Our target is a DUF1566 domain-containing protein from the Burkholderia cepacia complex.

Here is its sequence: MQIQLPTLADGEIYLGGFVDKNGDVTHTILLPGDNDRGTWQEQMDWAKSIGGDLPTRAELVIAYEQHRDLFEKAAYWSNTPDDDPDYAGWAWYQYFDIGGQNDYPQSYELRARAVRRLSI

And here is the starting minibinder: MSKKEEIEERMAEELEFFNEVISEKYRKLLRSEDGDDDEEEEEFREWLKEFRKQFRRDIKAAMEEFQELMEE

Computed backbone of the complex, before any changes:
Amino acid sequence: MQIQLPTLADGEIYLGGFVDKNGDVTHTILLPGDNDRGTWQEQMDWAKSIGGDLPTRAELVIAYEQHRDLFEKAAYWSNTPDDDPDYAGWAWYQYFDIGGQNDYPQSYELRARAVRRLSI
Amino acid sequence: MSKKEEIEERMAEELEFFNEVISEKYRKLLRSEDGDDDEEEEEFREWLKEFRKQFRRDIKAAMEEFQELMEE
Repeated sequence: MQIQLPTLADGEIYLGGFVDKNGDVTHTILLPGDNDRGTWQEQMDWAKSIGGDLPTRAELVIAYEQHRDLFEKAAYWSNTPDDDPDYAGWAWYQYFDIGGQNDYPQSYELRARAVRRLSI
Repeated sequence: MSKKEEIEERMAEELEFFNEVISEKYRKLLRSEDGDDDEEEEEFREWLKEFRKQFRRDIKAAMEEFQELMEE
């Protein structure tokens, strides 16, 4: 059985497929564009404005492992706010050197790239 | 440069420093030839836990300072 990959527009990069517990596959595609400064909300809005979303933490791990040359060596916002009550108003980022993930206040600026998702 | 801009610049610098220190320490871990990788990995995890706590405290302190300036 061959997995069918989605058709990509110019400048789009396939990040991967995520299979849920029901066996449904969601394909994540990295969109062109790198927005070099923005608060978490500004970057969320920017990603939506170009037809996408900020990546999840899992999607950023894939981007780091397989496509880190497409990112600056800097922190990039995820779409995931911190759910710790002591850190309300923080969100997670991925660092793109040899990186891990951590959180940072949503009111300060980091970079972002956007993804789109397609269920087949 | 205003005090607000100075605090923001310091926070950005702390973020870069924090991530660079982690990256460098992780690179050293990956280059290790020691056959006792589990012990070195556990030491790294414990160090990272404490380093992350310190980073979060420092950032919260800077946020509180920034918030105080916004109340003027």

Every structure and every verdict on binding you will meet here comes from prediction, and none has been measured.

The first candidate is Y26->V, in the binder's first helix, and predicted affinity is essentially unchanged. Neither this variant nor the starting design can be placed reliably on the target, so we have no contacts to compare. The start remains the running best.

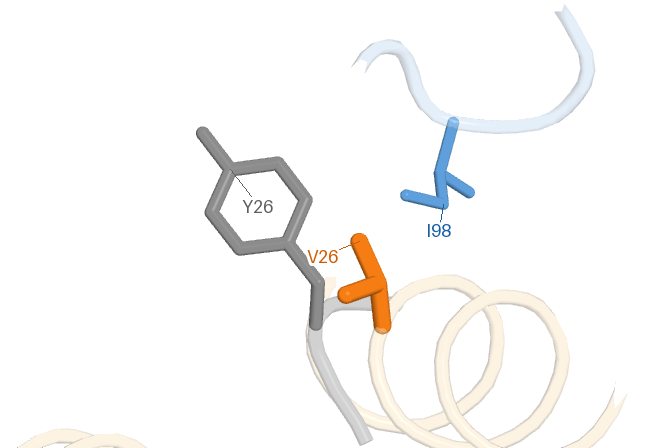
Y26->V near target I98, with the old side chain in gray, the new one in orange and the target in blue. In every panel, a dashed line is a polar contact in that particular model; the discussion ignores those that don't recur across predictions.

One position along, R27->K also leaves predicted affinity about where it was. It trades one positive side chain for another, and the binder still has no definite position on the target. We keep the arginine.

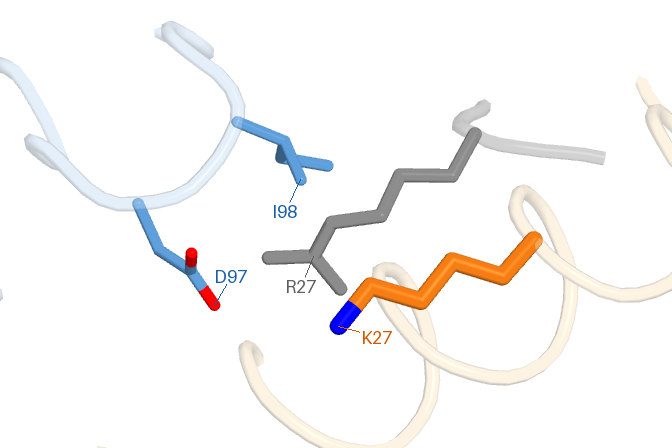
R27->K beside target D97 and I98.

Next comes L15->F, again in the first helix, and it brings a predicted gain. The binder now settles into a defined position, with F15 against target A75, Y93, Y104, Y108 and L110. That patch combines aliphatic side chains with tyrosine rings, and a broad, flat phenyl ring probably fills it better than a branched leucine does. This becomes the running best.

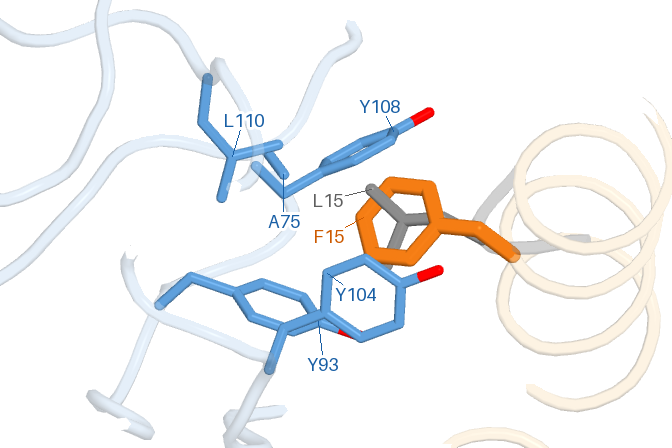
L15->F among target A75, Y93, Y104, Y108 and L110.

Over in the second helix, R52->I gives a large predicted loss. The arginine lies against target W92 and N102, hydrogen-bonds to N102 and forms a salt bridge with D103. Isoleucine can supply neither polar interaction, which may be why the binder no longer docks convincingly. R52 stays.

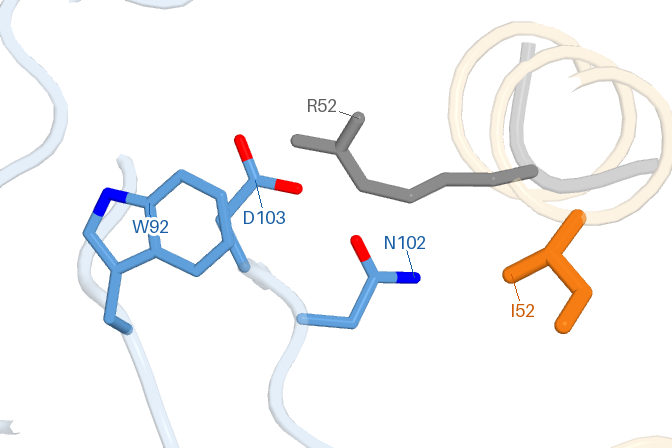
R52->I with target W92, N102 and D103.

With I22->L/Y26->L/R27->Q, all in the first helix, predicted affinity decreases sharply. In the running best, I22 has no lasting contact, but Y26 and R27 both rest on target I98, and R27 pairs with the negative charge of target D97. The variant has no dependable binding position. Losing the ring and the charge could explain that, though we cannot separate the three replacements, and we keep none.

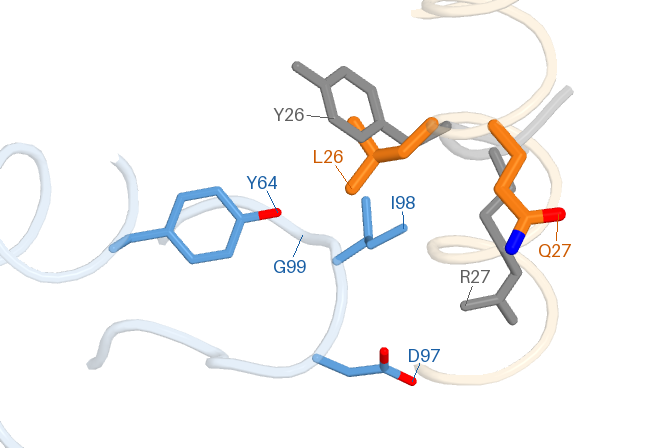
Y26->L/R27->Q with target Y64, D97, I98 and G99.

Now add a hydroxyl in the second helix with F55->Y. The result is a predicted loss. F55 leans on target Y104, whereas the tyrosine meets target N102 and hydrogen-bonds to the backbone of D103. Binder E8 and M11 pick up target Y108, and binder M63 reaches target W90. But M11 loses a backbone hydrogen bond with target Y104, while binder R52 and R56 come off target W92 and W90, respectively. The longer side chain seems to buy its hydrogen bond by disturbing its neighbours, and the running best stands.

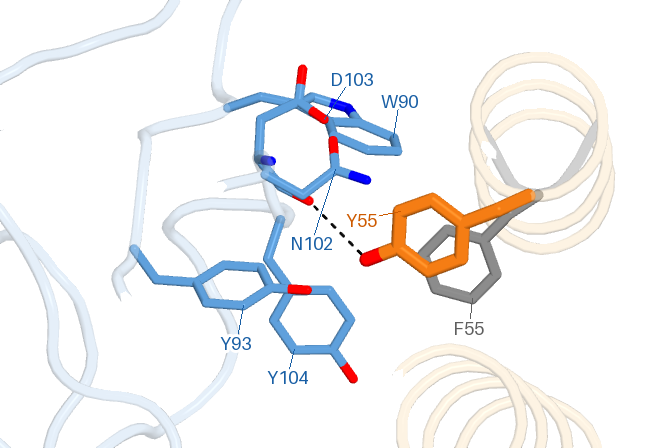
F55->Y with target W90, Y93, N102, D103 and Y104.

Make the same chemical change in the first helix, F15->Y, and we get a large predicted loss. The phenylalanine sits among target A75, L110 and the tyrosines, but with the hydroxyl added, the complex is no longer well defined. Presumably this patch has too little room for the extra group, or no suitable partner for it. We hold on to F15.

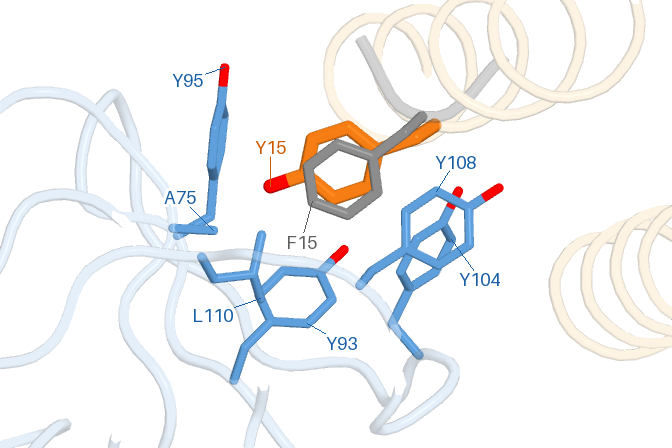
F15->Y among target A75, Y93, Y95, Y104, Y108 and L110.

The candidate F15->L/S23->Q/F55->R spans both helices, and predicted affinity decreases steeply. It removes the F15 ring from its patch, replaces a serine that touches target I98 and hydrogen-bonds to its backbone, and puts a charge where F55 meets target Y104. No reliable arrangement emerges. Since leucine at 15 already fares worse than phenylalanine, that reversal is a likely contributor, but the other two may matter as well. All three are dropped.

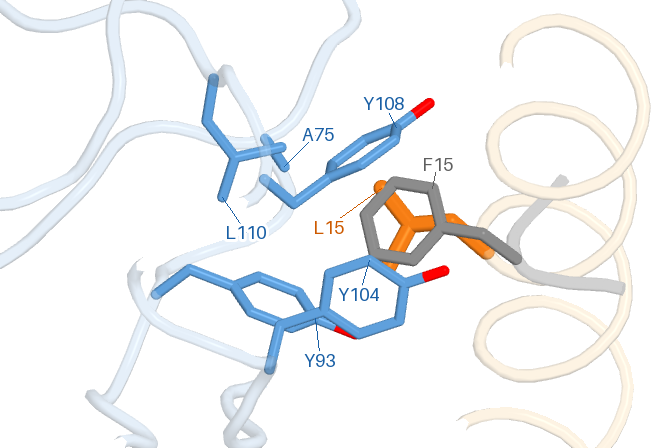
F15->L with target A75, Y93, Y104, Y108 and L110.

Then we have F55->H in the second helix, a large predicted gain. Histidine rests on target Y104 just as phenylalanine does, while binder N19 and S23 lose their packing against target Y93 and I98, respectively. So the contacts do not explain the improvement. A compact, polar ring may simply suit this spot better than the larger side chains tried. H55 joins F15 in the running best.

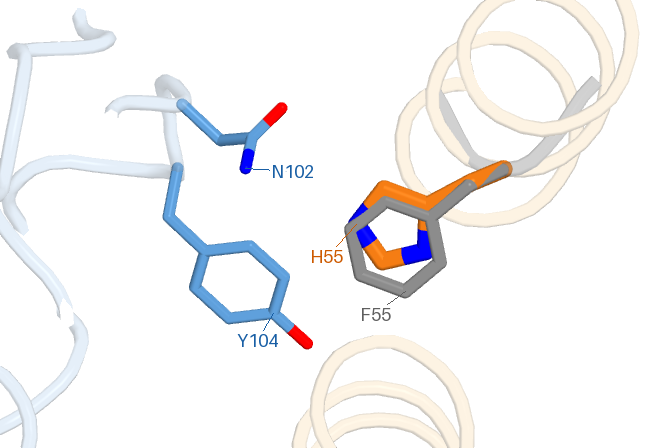
F55->H beside target N102 and Y104.

Back in the first helix, with A12->S/V21->T, predicted affinity increases. A12 already touches target Y108, and serine keeps that contact while adding a hydrogen bond, a natural pairing for a small hydroxyl group beside a tyrosine. Position 21 has no consistent target partner before or after, and binder S23 regains its contact with target I98. The serine offers the more visible explanation, but it is not tested alone. Both replacements carry forward.

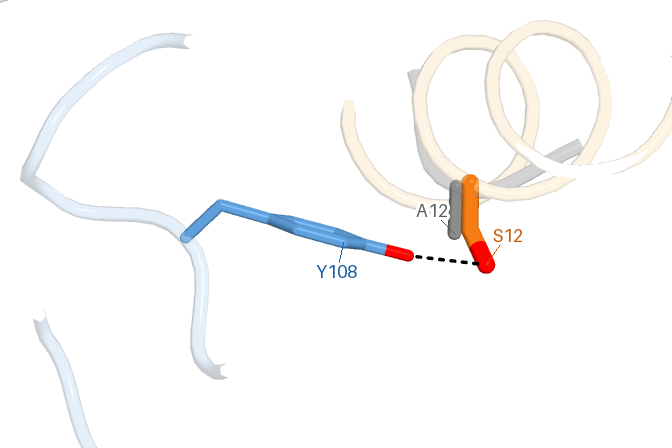
A12->S beside target Y108.

Next door, M11->G produces a large predicted loss. M11 makes a backbone hydrogen bond with target Y104, whereas glycine only grazes that residue. Glycine still has a backbone, of course, but its flexibility tends to destabilize helices, so it may loosen the geometry that supports the bond. The methionine stays.

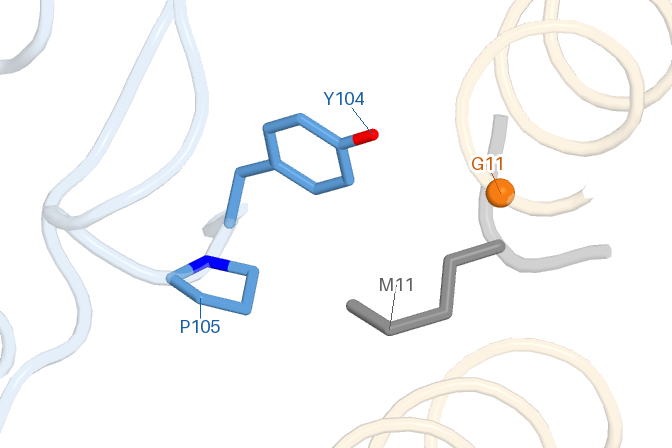
M11->G with target Y104 and P105.

For I22->M/R27->K/R52->S, across both helices, predicted affinity decreases greatly. The first helix looks well engaged: M22 reaches target I98, K27 preserves the salt bridge to target D97 and the contact with I98, and binder S23 gains a hydrogen bond to D97. In the second helix, though, S52 hardly reaches target N102, and the arginine's hydrogen bond there and its salt bridge to target D103 are gone. Binder H55 also leaves target Y104. Together with the isoleucine result, this points to losing R52 as the probable cause. We set the candidate aside.

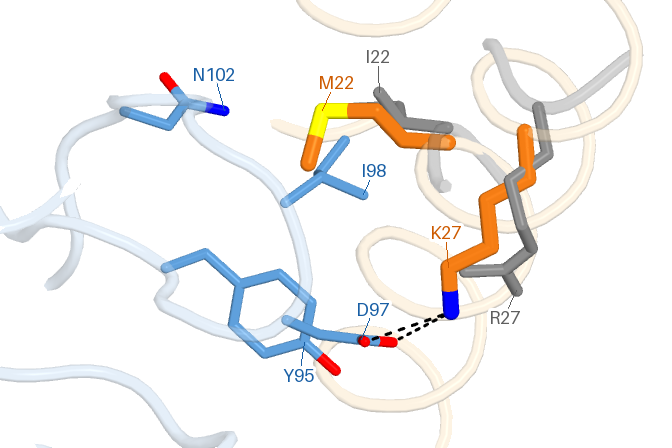
I22->M/R27->K with target Y95, D97, I98 and N102.

Take F18->Q/R52->Q/I59->K, with one replacement in the first helix and two in the second. The predicted loss is large, and the binder's placement becomes uncertain. In the running best, F18 covers target N102, R52 holds target N102 and D103, and I59 nestles against target W90, Y104 and P105. The variant removes a ring and a salt bridge and puts a charge at a nonpolar contact. Any of these could hurt, and none is kept.

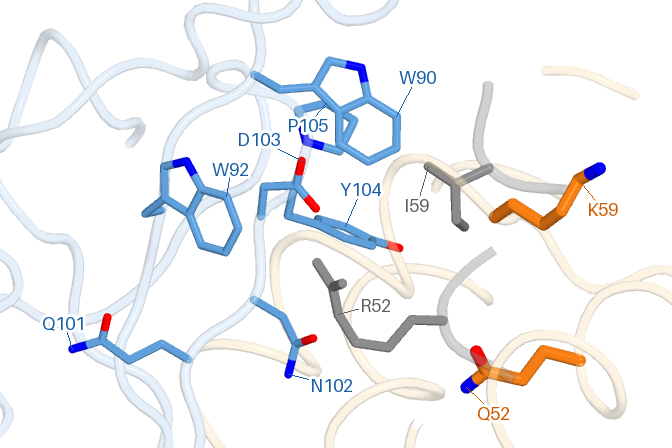
R52->Q/I59->K with target W90, W92, N102, D103, Y104 and P105.

With E8->Y/M63->D/F66->Y, early in the first helix and late in the second, we see a predicted gain. Neither E8 nor F66 has a stable target contact. Now Y8 lies against target Y108 and E109 and hydrogen-bonds to both the backbone and side chain of E109. D63 keeps the methionine's contact with target P105 and adds a hydrogen bond to target S107, which Y66 also touches. Binder Q67 bonds to S107 too, and binder M11 meets P105, although H55 loses its contact with target Y104. The interface appears to benefit from spreading onto this target loop. The credit belongs to the trio, which enters the running best.

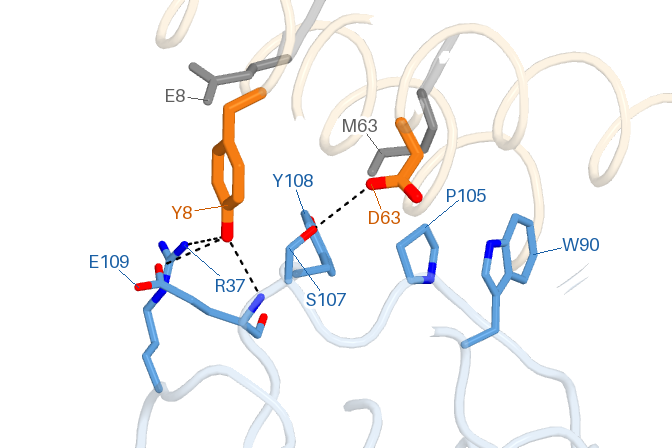
E8->Y/M63->D with target R37, W90, P105, S107, Y108 and E109.

Under F18->V/R52->Q/R56->G, again on both helices, predicted affinity decreases dramatically. Besides altering the F18 and R52 contacts around target N102, this deletes the side chain of R56, which forms salt bridges with target D82 and D103 and lies against target Y87 and W90. No trustworthy complex remains. Stripping both arginines from an acidic patch is a plausible cause, though the individual effects are unresolved. The running best is unchanged.

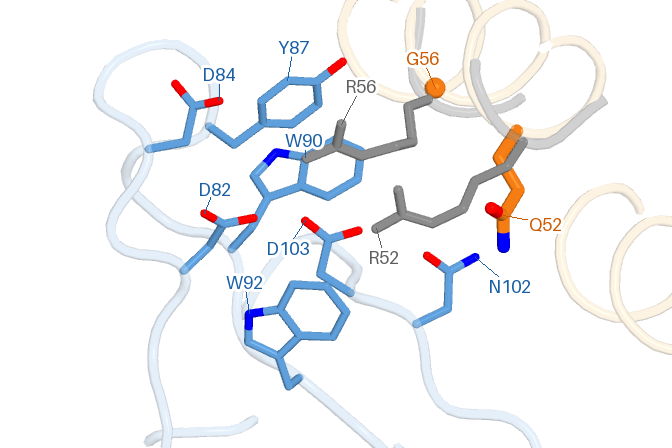
R52->Q/R56->G with target D82, D84, Y87, W90, W92, N102 and D103.

I59->L swaps isomers in the second helix and gives a predicted loss. Leucine keeps the isoleucine's contacts with target W90 and Y104 but misses P105, while binder F15 gains a backbone hydrogen bond with Y104. It seems that the position of the branch matters here, as well as hydrophobicity. We retain I59.

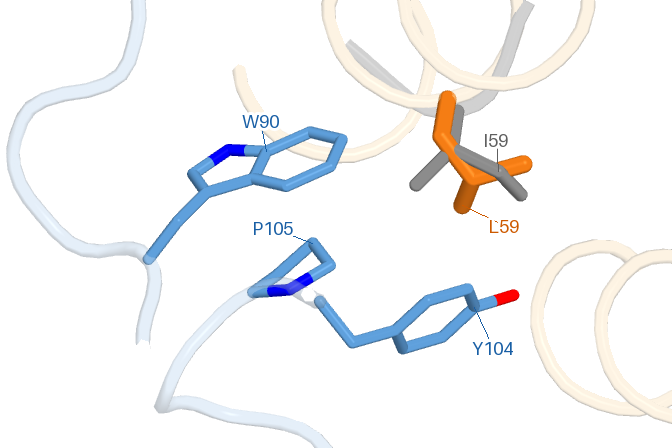
I59->L against target W90, Y104 and P105.

With E24->A/Q54->G, one in each helix, predicted affinity holds roughly steady. Neither position engages the target consistently, before or after, which probably explains why even a glycine is tolerated. The pair is not adopted.

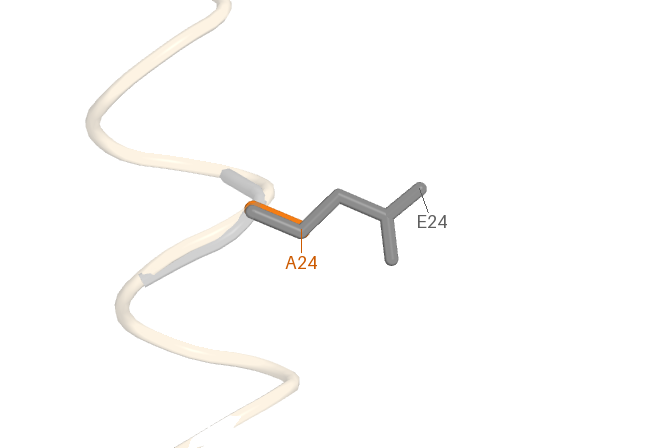
E24->A, with no target residue close enough to be drawn.

In the binder's loop, E33->A makes no appreciable predicted difference. Neither glutamate nor alanine has a regular partner on the target, so this charge appears dispensable. We leave E33 in place.

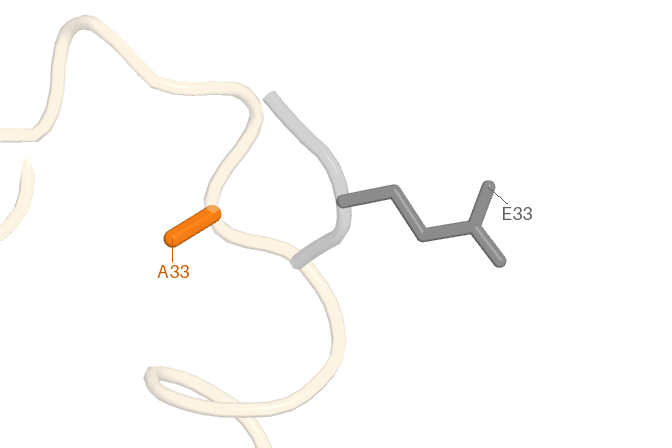
E33->A, with no target residue near enough to show.

The best design overall therefore carries E8->Y/A12->S/L15->F/V21->T/F55->H/M63->D/F66->Y. It shows a large predicted gain over the start, and its interface is modelled with confidence.

Here is its sequence: MSKKEEIYERMSEEFEFFNETISEKYRKLLRSEDGDDDEEEEEFREWLKEFRKQHRRDIKAADEEYQELMEE

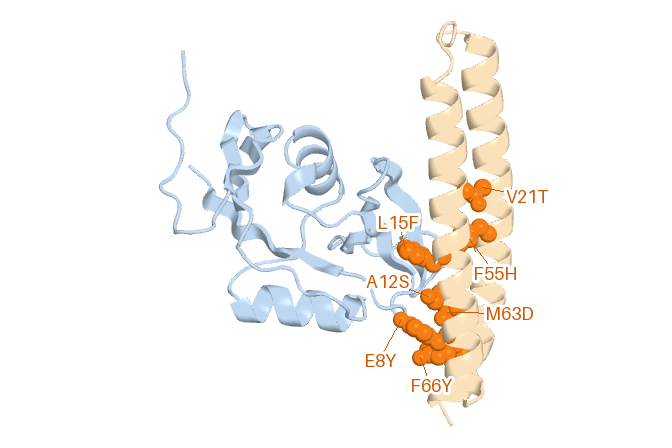
The whole final complex, with the target in pale blue, the binder in pale orange and the side chains that differ from the start as orange spheres.

So what does this target want from a binder? The predictions favor phenylalanine at binder position 15, in the patch formed by target A75, Y93, Y104, Y108 and L110, and isoleucine at 59, against target W90, Y104 and P105. They favor arginine at 52 for target N102 and D103 and, on less direct evidence, at 56 for target D82 and D103. At 55 they strongly prefer histidine, for reasons the contacts leave open.

Around that centre, they favor aromatic and hydrogen-bonding side chains facing the target loop from S107 to E109: binder Y8, S12, D63 and Y66, each tested only in combination. The best design also keeps F18 on target N102, Y26 on target I98 and a positive charge at 27 for target D97.

The things to avoid, by these predictions, are leucine or tyrosine at binder position 15, tyrosine at 55, leucine at 59, glycine at 11, and replacements that strip the arginines from the target's acidic patch. Binder positions 24, 33 and 54, which lack steady target contacts, tolerate the replacements tried but offer no predicted gain.